Side-chain changes in a minibinder against an archaeal phosphoesterase

The surface covered by this 86-residue minibinder consisted mostly of loops on its target, an archaeal phosphoesterase, together with a few helical residues. It mixed aromatic and aliphatic side chains with polar groups and several acids. All structures and changes in binding described here were predicted by computation, not observed in experiments.

Target sequence: MVYLIGLIADSHDNLEAIGRAVDYLNRESVDLVIHAGDLISPFTAPEFGKLEMKFEAIFGNNDGERDGLRKAYSHLTELSDFKSLRFDDLRIAVIHGHEPEILECVVGSGRYDLVVTGHTHKRKFSDSGTVTVNPGELCGYLSGERTLALLDTDSMKCEFVSL

Starting binder sequence: QYEDMYDYFEEAFEYYLENGMPESFYLAFLSFLNNFGRLGVALTDEQFDRVLRYHDRFRREFPDEEEEADKLYELFEELRRKSRRR

In silico complex, binder last:
């Protein structure tokens, strides 16, 4: 089966950008959306709640009100600091990356086909035997571009999309 | 509601300033401006004054971030000016 995974990170309470990403991801009928952290406030949950597919998310370094976020996101996804997922036959790690030595260990572990990160606000694709993707910042505040990535599970290539 | 959203931003501003996180403060401030700028005038004069005081603290406590402080101030004044339209 060929699946399409939507990758986002660093949305930083930008409700407009979140809404545009949700609309885009729904139109593309992606099979899974992964948010690699920095949500940040519970008031973002209703916008992500408009996603029409499975949604997985983790905390980033700026997600400080953990209880409020868990409560607001409880009907969408369980939030944690790290996720080890299985999607079809893919082994996926989701880690924000604000501790770069830990990110390096996860990438080098041999346990994952895909590692999804955020934190740097910079798009990155690398394949060192493990595909690592940073979709860039959804918020657009640092780079001037609001980005997400679409990963094709068959080719393991991604397309970066500016919104 | 918008009052709840404002409270989250104010709590974030206080947290980031107290904990020496200037990049996080910068991002939170931009998000505040973007969200409330899109919504139009929902803030009171007292709320604008409080946000200005957070900006003053940012500039004072993080002098190495002068360029960022200038950018935030310009955008803040734009938002405040629109809310005071005559």
């Amino acid at each position: 089966m060929v699946y399409l995974i939507g990758l986002i990170a660093d949305s930083h309470d930008n409700l407009e950008a979140i809404g545009r990403a949700v609309d885009y991801l729904n139109r593309e009928s992606v099979d899974l959306v992964i948010h690699a952290g920095d949500l940040i406030s519970p008031f973002t949950a209703p916008e992500f709640g408009k996603l029409e597919m499975k949604f997985e998310a983790i905390f980033g370094n700026n997600d400080g009100e953990r209880d409020g976020l868990r409560k607001a996101y409880s009907h969408l996804t369980e939030l944690s600091d790290f996720k080890s997922l299985r999607f079809d036959d893919l082994r996926i790690a989701v880690i924000h990356g604000h501790e770069p030595e830990i990110l390096e260990c996860v990438v080098g572990s041999g346990r994952y086909d895909l590692v999804v990160t955020g934190h740097t606000h910079k798009r990155k694709f690398s394949d060192s035997g493990t595909v690592t993707v940073n979709p860039g910042e959804l918020c657009g505040y640092l780079s001037g571009e609001r980005t997400l990535a679409l990963l094709d599970t068959d080719s393991m290539k991604c397309e970066f999309v500016s919104l | 509601q918008y009052e709840d959203m404002y409270d989250y931003f104010e709590e974030a501003f206080e947290y980031y300033l107290e904990n020496g996180m200037p990049e996080s403060f910068y991002l939170a401030f931009l998000s505040f401006l973007n969200n409330f700028g899109r919504l139009g005038v929902a803030l009171t004069d007292e709320q604008f004054d409080r946000v200005l005081r957070y900006h003053d603290r940012f500039r004072r406590e993080f002098p190495d971030e002068e360029e960022e402080a200038d950018k935030l101030y310009e955008l803040f004044e734009e938002l405040r000016r629109k809310s005071r339209r005559r």

The binder's first helix lay against target S41, P42 and F43. Its second helix covered target Y141 and L142 and the stretch from H12 to E16, and both helices reached target N62. Each variant was made from the best design so far. Residues belong to the binder unless identified as the target's.

1. S24→Q/N35→K changed two polar residues of the second helix. S24 had hydrogen-bonded to target N62, and N35 to the backbone of target D13 and L15. Upon these changes, the complex was predicted to form far less readily, and the starting design was retained. No reliable binding arrangement emerged. The longer side chains may have disrupted closely spaced hydrogen bonds, although neither change was tested alone.

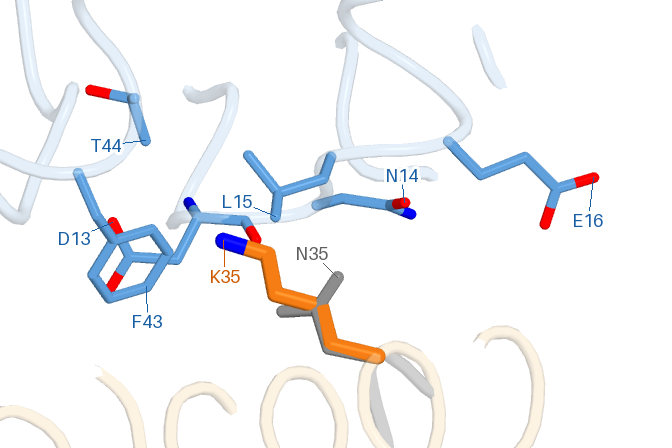
N35→K laid onto the earlier design's pose near target D13, N14 and L15, with the old side chain gray, the new one orange and target residues blue. Here and below, any dashes link polar atoms that lie close in one sampled model; a bond that most other predictions lack is treated as absent in the text.

2. Y16→L replaced a first-helix tyrosine that hydrogen-bonded to the backbone of target N62. Against the target, this form was predicted to perform on a par with the starting design, and it was not adopted. Leucine made no lasting contact, and contacts elsewhere with target P42, D13 and Y141 were lost. The tyrosine's hydrogen bond therefore seemed dispensable.

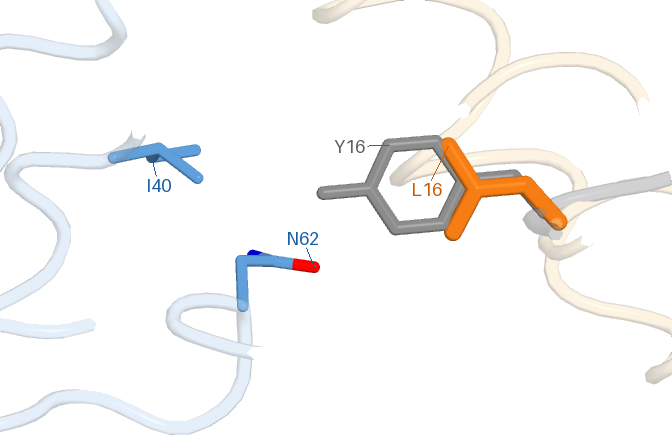
Y16→L beside target I40 and N62.

3. Y26→R put a charged side chain where a second-helix ring had rested on target L142. The variant was dropped, with far worse predicted binding. It could not be placed on the target with confidence, so lost nonpolar packing was only a possible explanation in this sequence background.

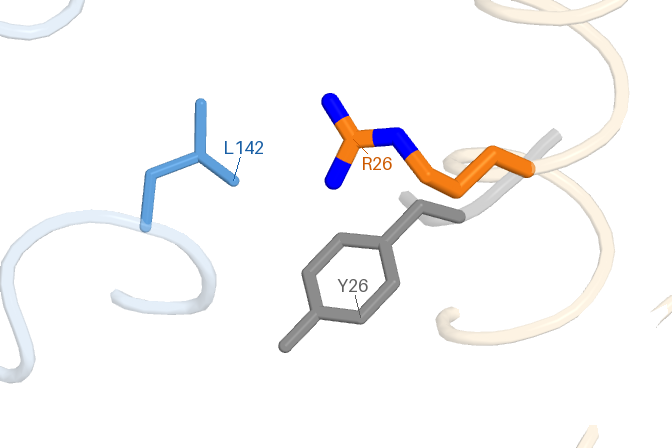
Y26→R beside target L142.

4. M5→V shortened a first-helix residue that lay against target F43. Next to the starting design, the variant was predicted to bind worse, and it was set aside. Valine still touched F43, but its short, branched side chain may have fitted the ring less well than flexible methionine. Valine is also less favorable in helices.

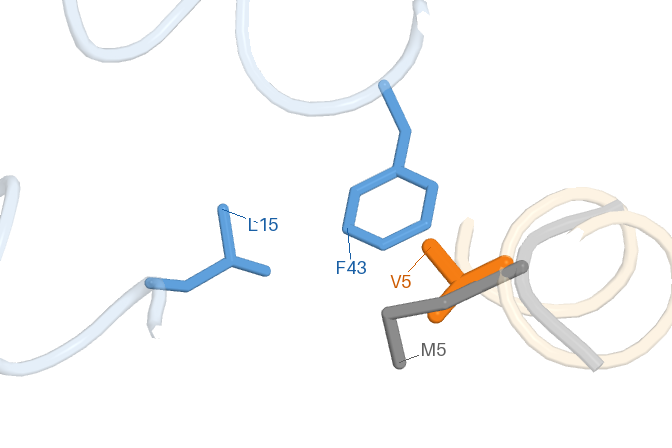
M5→V beside target L15 and F43.

5. N34→D altered a second-helix residue that hydrogen-bonded to target N14 and leaned on target Y141. Upon this change, the modelled complex formed more readily, and the variant became the best design so far. Aspartate kept both contacts and gained a hydrogen bond to target Y141, while S31 lost its own bond to that residue. A carboxylate is a good acceptor for a tyrosine hydroxyl, which plausibly outweighed the like charges now close together: D34 with target E16, and R38 with target R146.

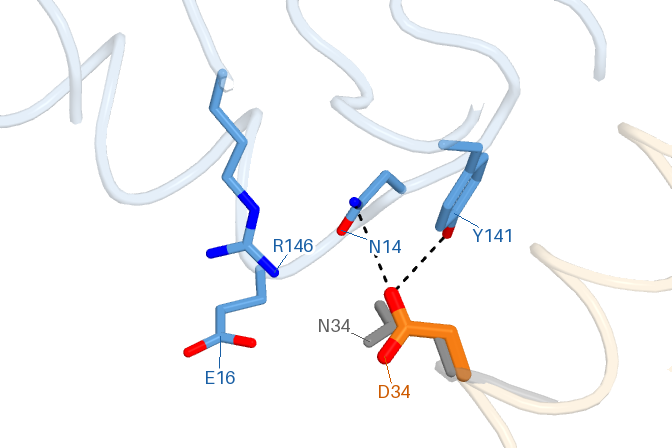
N34→D among target N14, E16, Y141 and R146.

6. Y8→D/Y26→R removed two tyrosines, one on the first helix against target S41, P42 and F43, the other against target L142. This form was predicted to perform better than the best design so far, and both changes were carried forward. D8 preserved the packing and added a hydrogen bond to the backbone of target F43, whereas R26 only grazed L142. Y15 now met target G64, L27 lost target H121, and D34 lost both its bond to target N14 and its proximity to target E16. Aspartate suits exposed backbone amides near the start of a helix, which may have helped. Since Y26→R alone had been harmful, its effect apparently depended on the residues at 8 or 34.

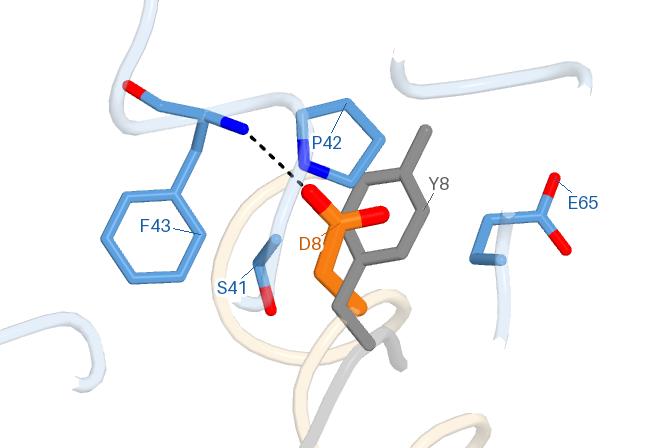
Y8→D beside target S41, P42 and F43.

7. Y15→K/D34→N replaced the first-helix ring touching target G64 and the aspartate bonded to target Y141. The variant was discarded, as its computed binding was far worse. K15 scarcely reached G64, and N34 bonded to target N14, leaving Y141 to bond with S31 again. This agreed with the earlier preference for aspartate, although losing the ring could also have contributed.

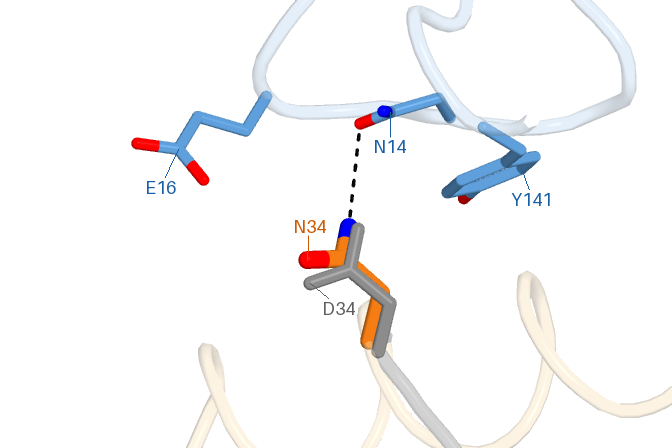
D34→N beside target N14, E16 and Y141.

8. Y15→L/L27→Q changed the same ring over target G64 and a second-helix leucine touching target L142. Next to the best design so far, the variant was expected to bind far worse, and it was rejected. Its position on the target was uncertain. A polar amide may have suited the leucine's nonpolar contact poorly, but its effect could not be separated from that of Y15→L.

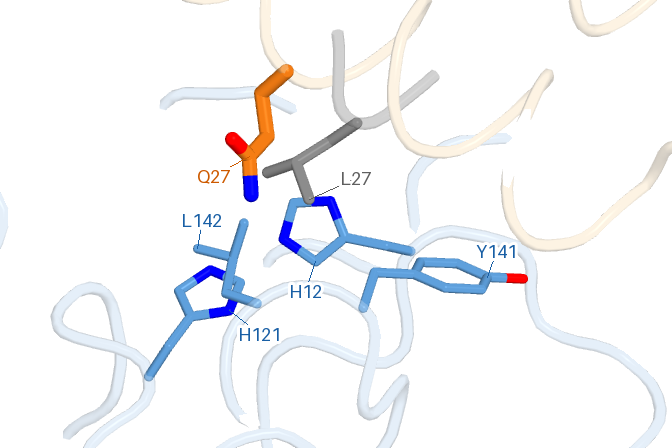
L27→Q laid onto the earlier design's pose near target H12, H121, Y141 and L142.

9. M5→V/L27→Y altered the residues touching target F43 and L142, respectively. Upon these changes, the complex was predicted to form far less readily, and neither was kept. No dependable structure of the complex resulted. Valine had already been unfavorable alone, and the bulky tyrosine may have added crowding.

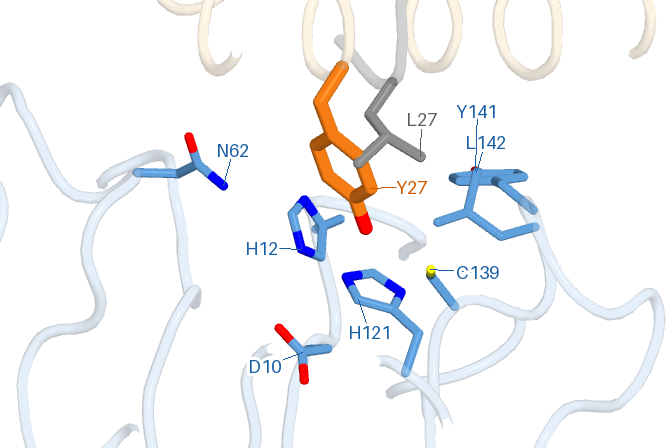
L27→Y laid onto the earlier design's pose near target H12, H121, Y141 and L142.

10. F9→H/Y16→F changed two first-helix rings. F9 had touched target D13 and F43, while Y16 had rested on target N62 and bonded to its backbone. Against the target, this form performed better in the prediction and became the best design so far. H9 retained F43, and F16 lay against target I40 and N62. L27, S31 and N35 gained packing on target H12, D13 and L15, respectively, although S31 lost its bond to the H12 backbone. Closer packing probably explained the gain, which could not be assigned to either change alone.

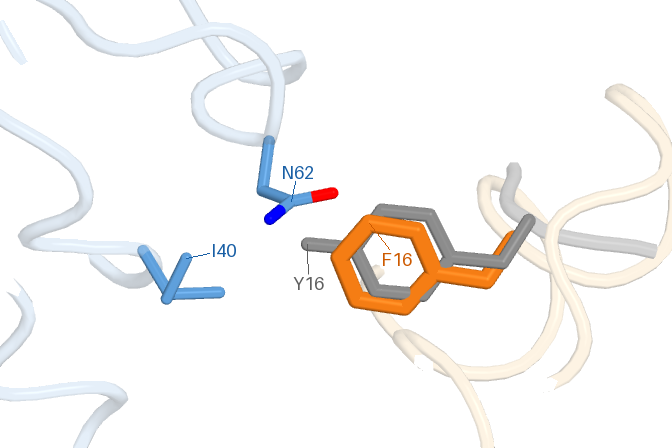
Y16→F beside target I40 and N62.

11. L27→I moved the branch point of the side chain nestled among target H12, Y141 and L142. The variant brought neither gain nor loss in predicted binding, so leucine stayed. Isoleucine reached the same residues, suggesting that either aliphatic shape fitted this site.

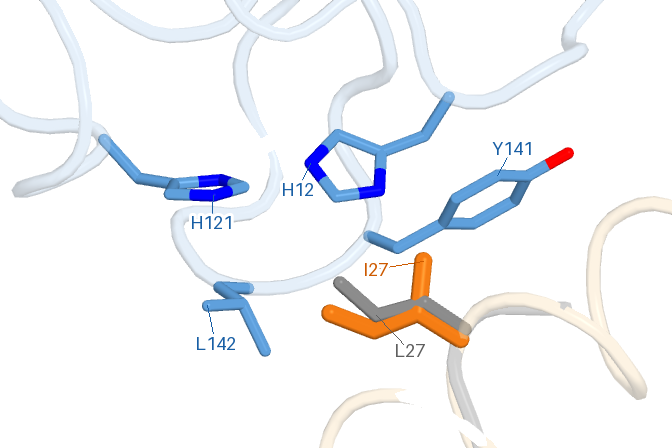
L27→I among target H12, Y141 and L142.

12. D8→K/R26→P reversed the charge of the residue bonded to the target F43 backbone and replaced the arginine grazing target L142. Next to the best design so far, the variant was predicted to bind far worse and was dropped. No trustworthy placement was found. Lysine's side chain cannot accept a hydrogen bond, and proline could have distorted the second helix, so either might have been responsible.

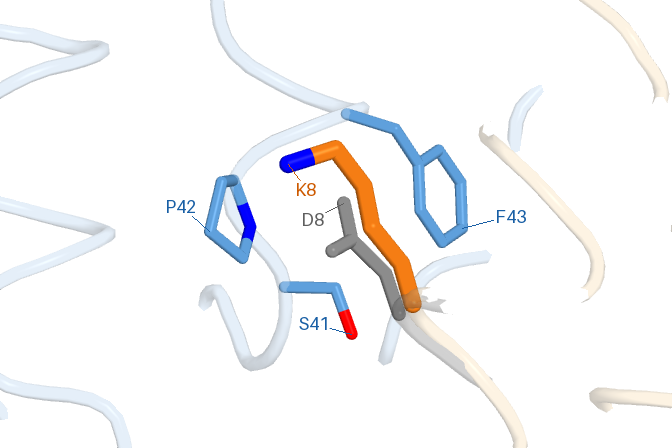
D8→K laid onto the earlier design's pose near target S41, P42 and F43.

13. M5→L/H9→L placed leucines at two positions that touched target F43. Upon these changes, the modelled complex formed far less readily, and the variant was abandoned. Its contacts could not be established reliably. Hydrophobicity alone appeared insufficient around F43, where side-chain shape may have mattered as well.

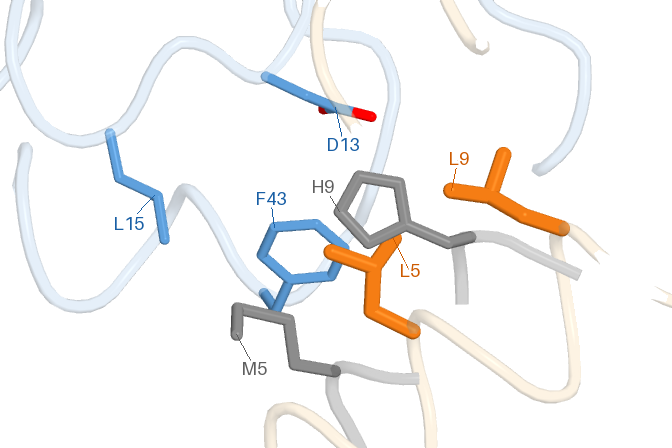
M5→L/H9→L beside target D13, L15 and F43.

14. D8→W/V41→I changed the aspartate against target S41, P42 and F43, along with a loop valine that had no persistent target contact. This form was computed to perform on a par with the best design so far and was not adopted. W8 touched target P42, F43 and E65 without the backbone hydrogen bond, while I41 stayed clear of the interface. The broad ring may have compensated for the lost bond.

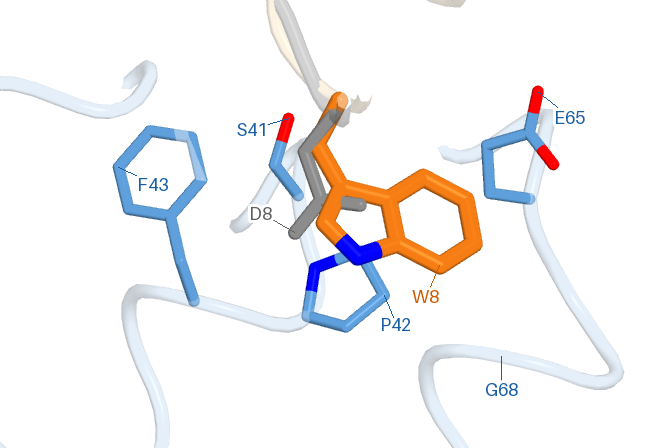
D8→W beside target S41, P42, F43 and E65.

15. S31→A removed the hydroxyl from a second-helix residue lying against target D13 and Y141. The variant was rejected, with far weaker predicted binding. Alanine touched the same residues, so the contacts did not explain the loss.

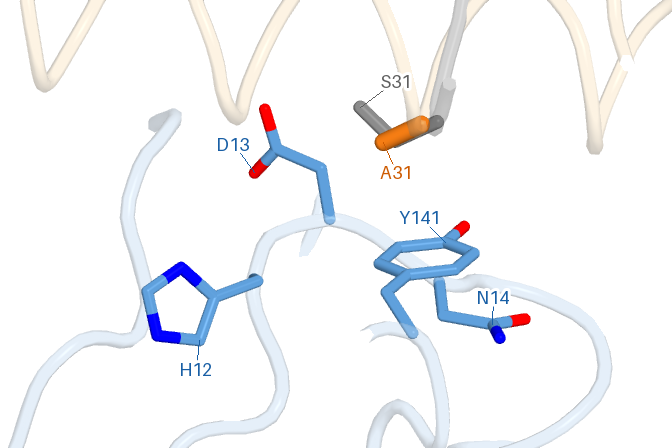
S31→A among target H12, D13, N14 and Y141.

16. S24→Y/L27→H replaced the serine bonded to target N62 and the leucine among target H12, Y141 and L142. Next to the best design so far, the variant was expected to bind far worse, and it was not kept. Y24 touched target H12 and N62 without the hydrogen bond, and H27 retained only Y141. The missing bond, the reduced packing at 27, or both probably accounted for the decline.

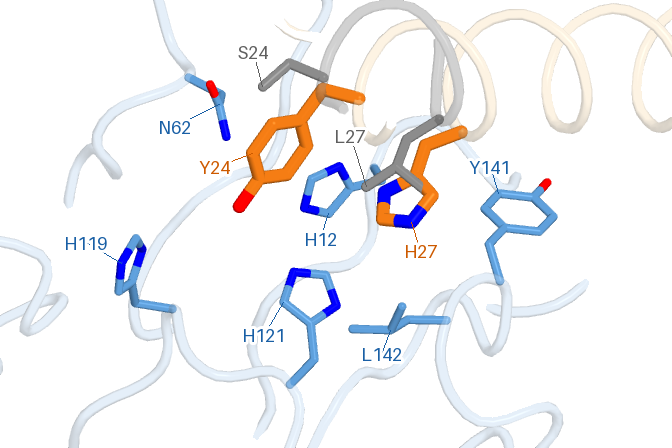
S24→Y/L27→H among target H12, N62, Y141 and L142.

The best design overall was variant 10, which carried Y8→D/F9→H/Y16→F/Y26→R/N34→D. It was predicted to bind far better than the starting design, and its interface was modelled with confidence.

Final binder sequence: QYEDMYDDHEEAFEYFLENGMPESFRLAFLSFLDNFGRLGVALTDEQFDRVLRYHDRFRREFPDEEEEADKLYELFEELRRKSRRR

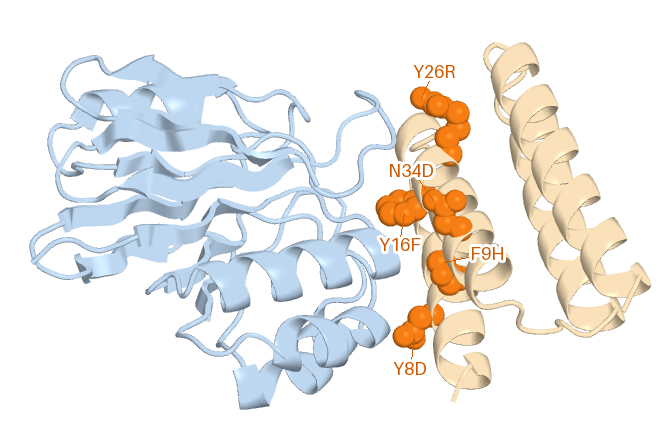
The final complex, with the target pale blue, the binder pale orange and side chains that differ from the start shown as orange spheres.

On the first helix, the predictions favored M5, D8 and H9 around target F43, with aromatic rings at 15 and 16 against target G64, I40 and N62. Position 8 appeared to accept either a backbone-bonding aspartate or a broadly packing tryptophan, and position 16 needed no hydroxyl.

On the second helix, they favored leucine or isoleucine at 27, serine at 31 and aspartate at 34, which gathered with L30 around target Y141. The best design also retained the short hydrogen-bonding side chains S24 and N35, and an untested salt bridge from R38 to target E16.

The predictions argued against valine at 5 and alanine at 31, and arginine at 26 succeeded only alongside other changes. Less certainly, because the changes came in pairs, they disfavored larger residues at 24 and 35, polar or aromatic residues at 27, loss of the ring at 15, leucines at 5 and 9, and lysine at 8 with proline at 26.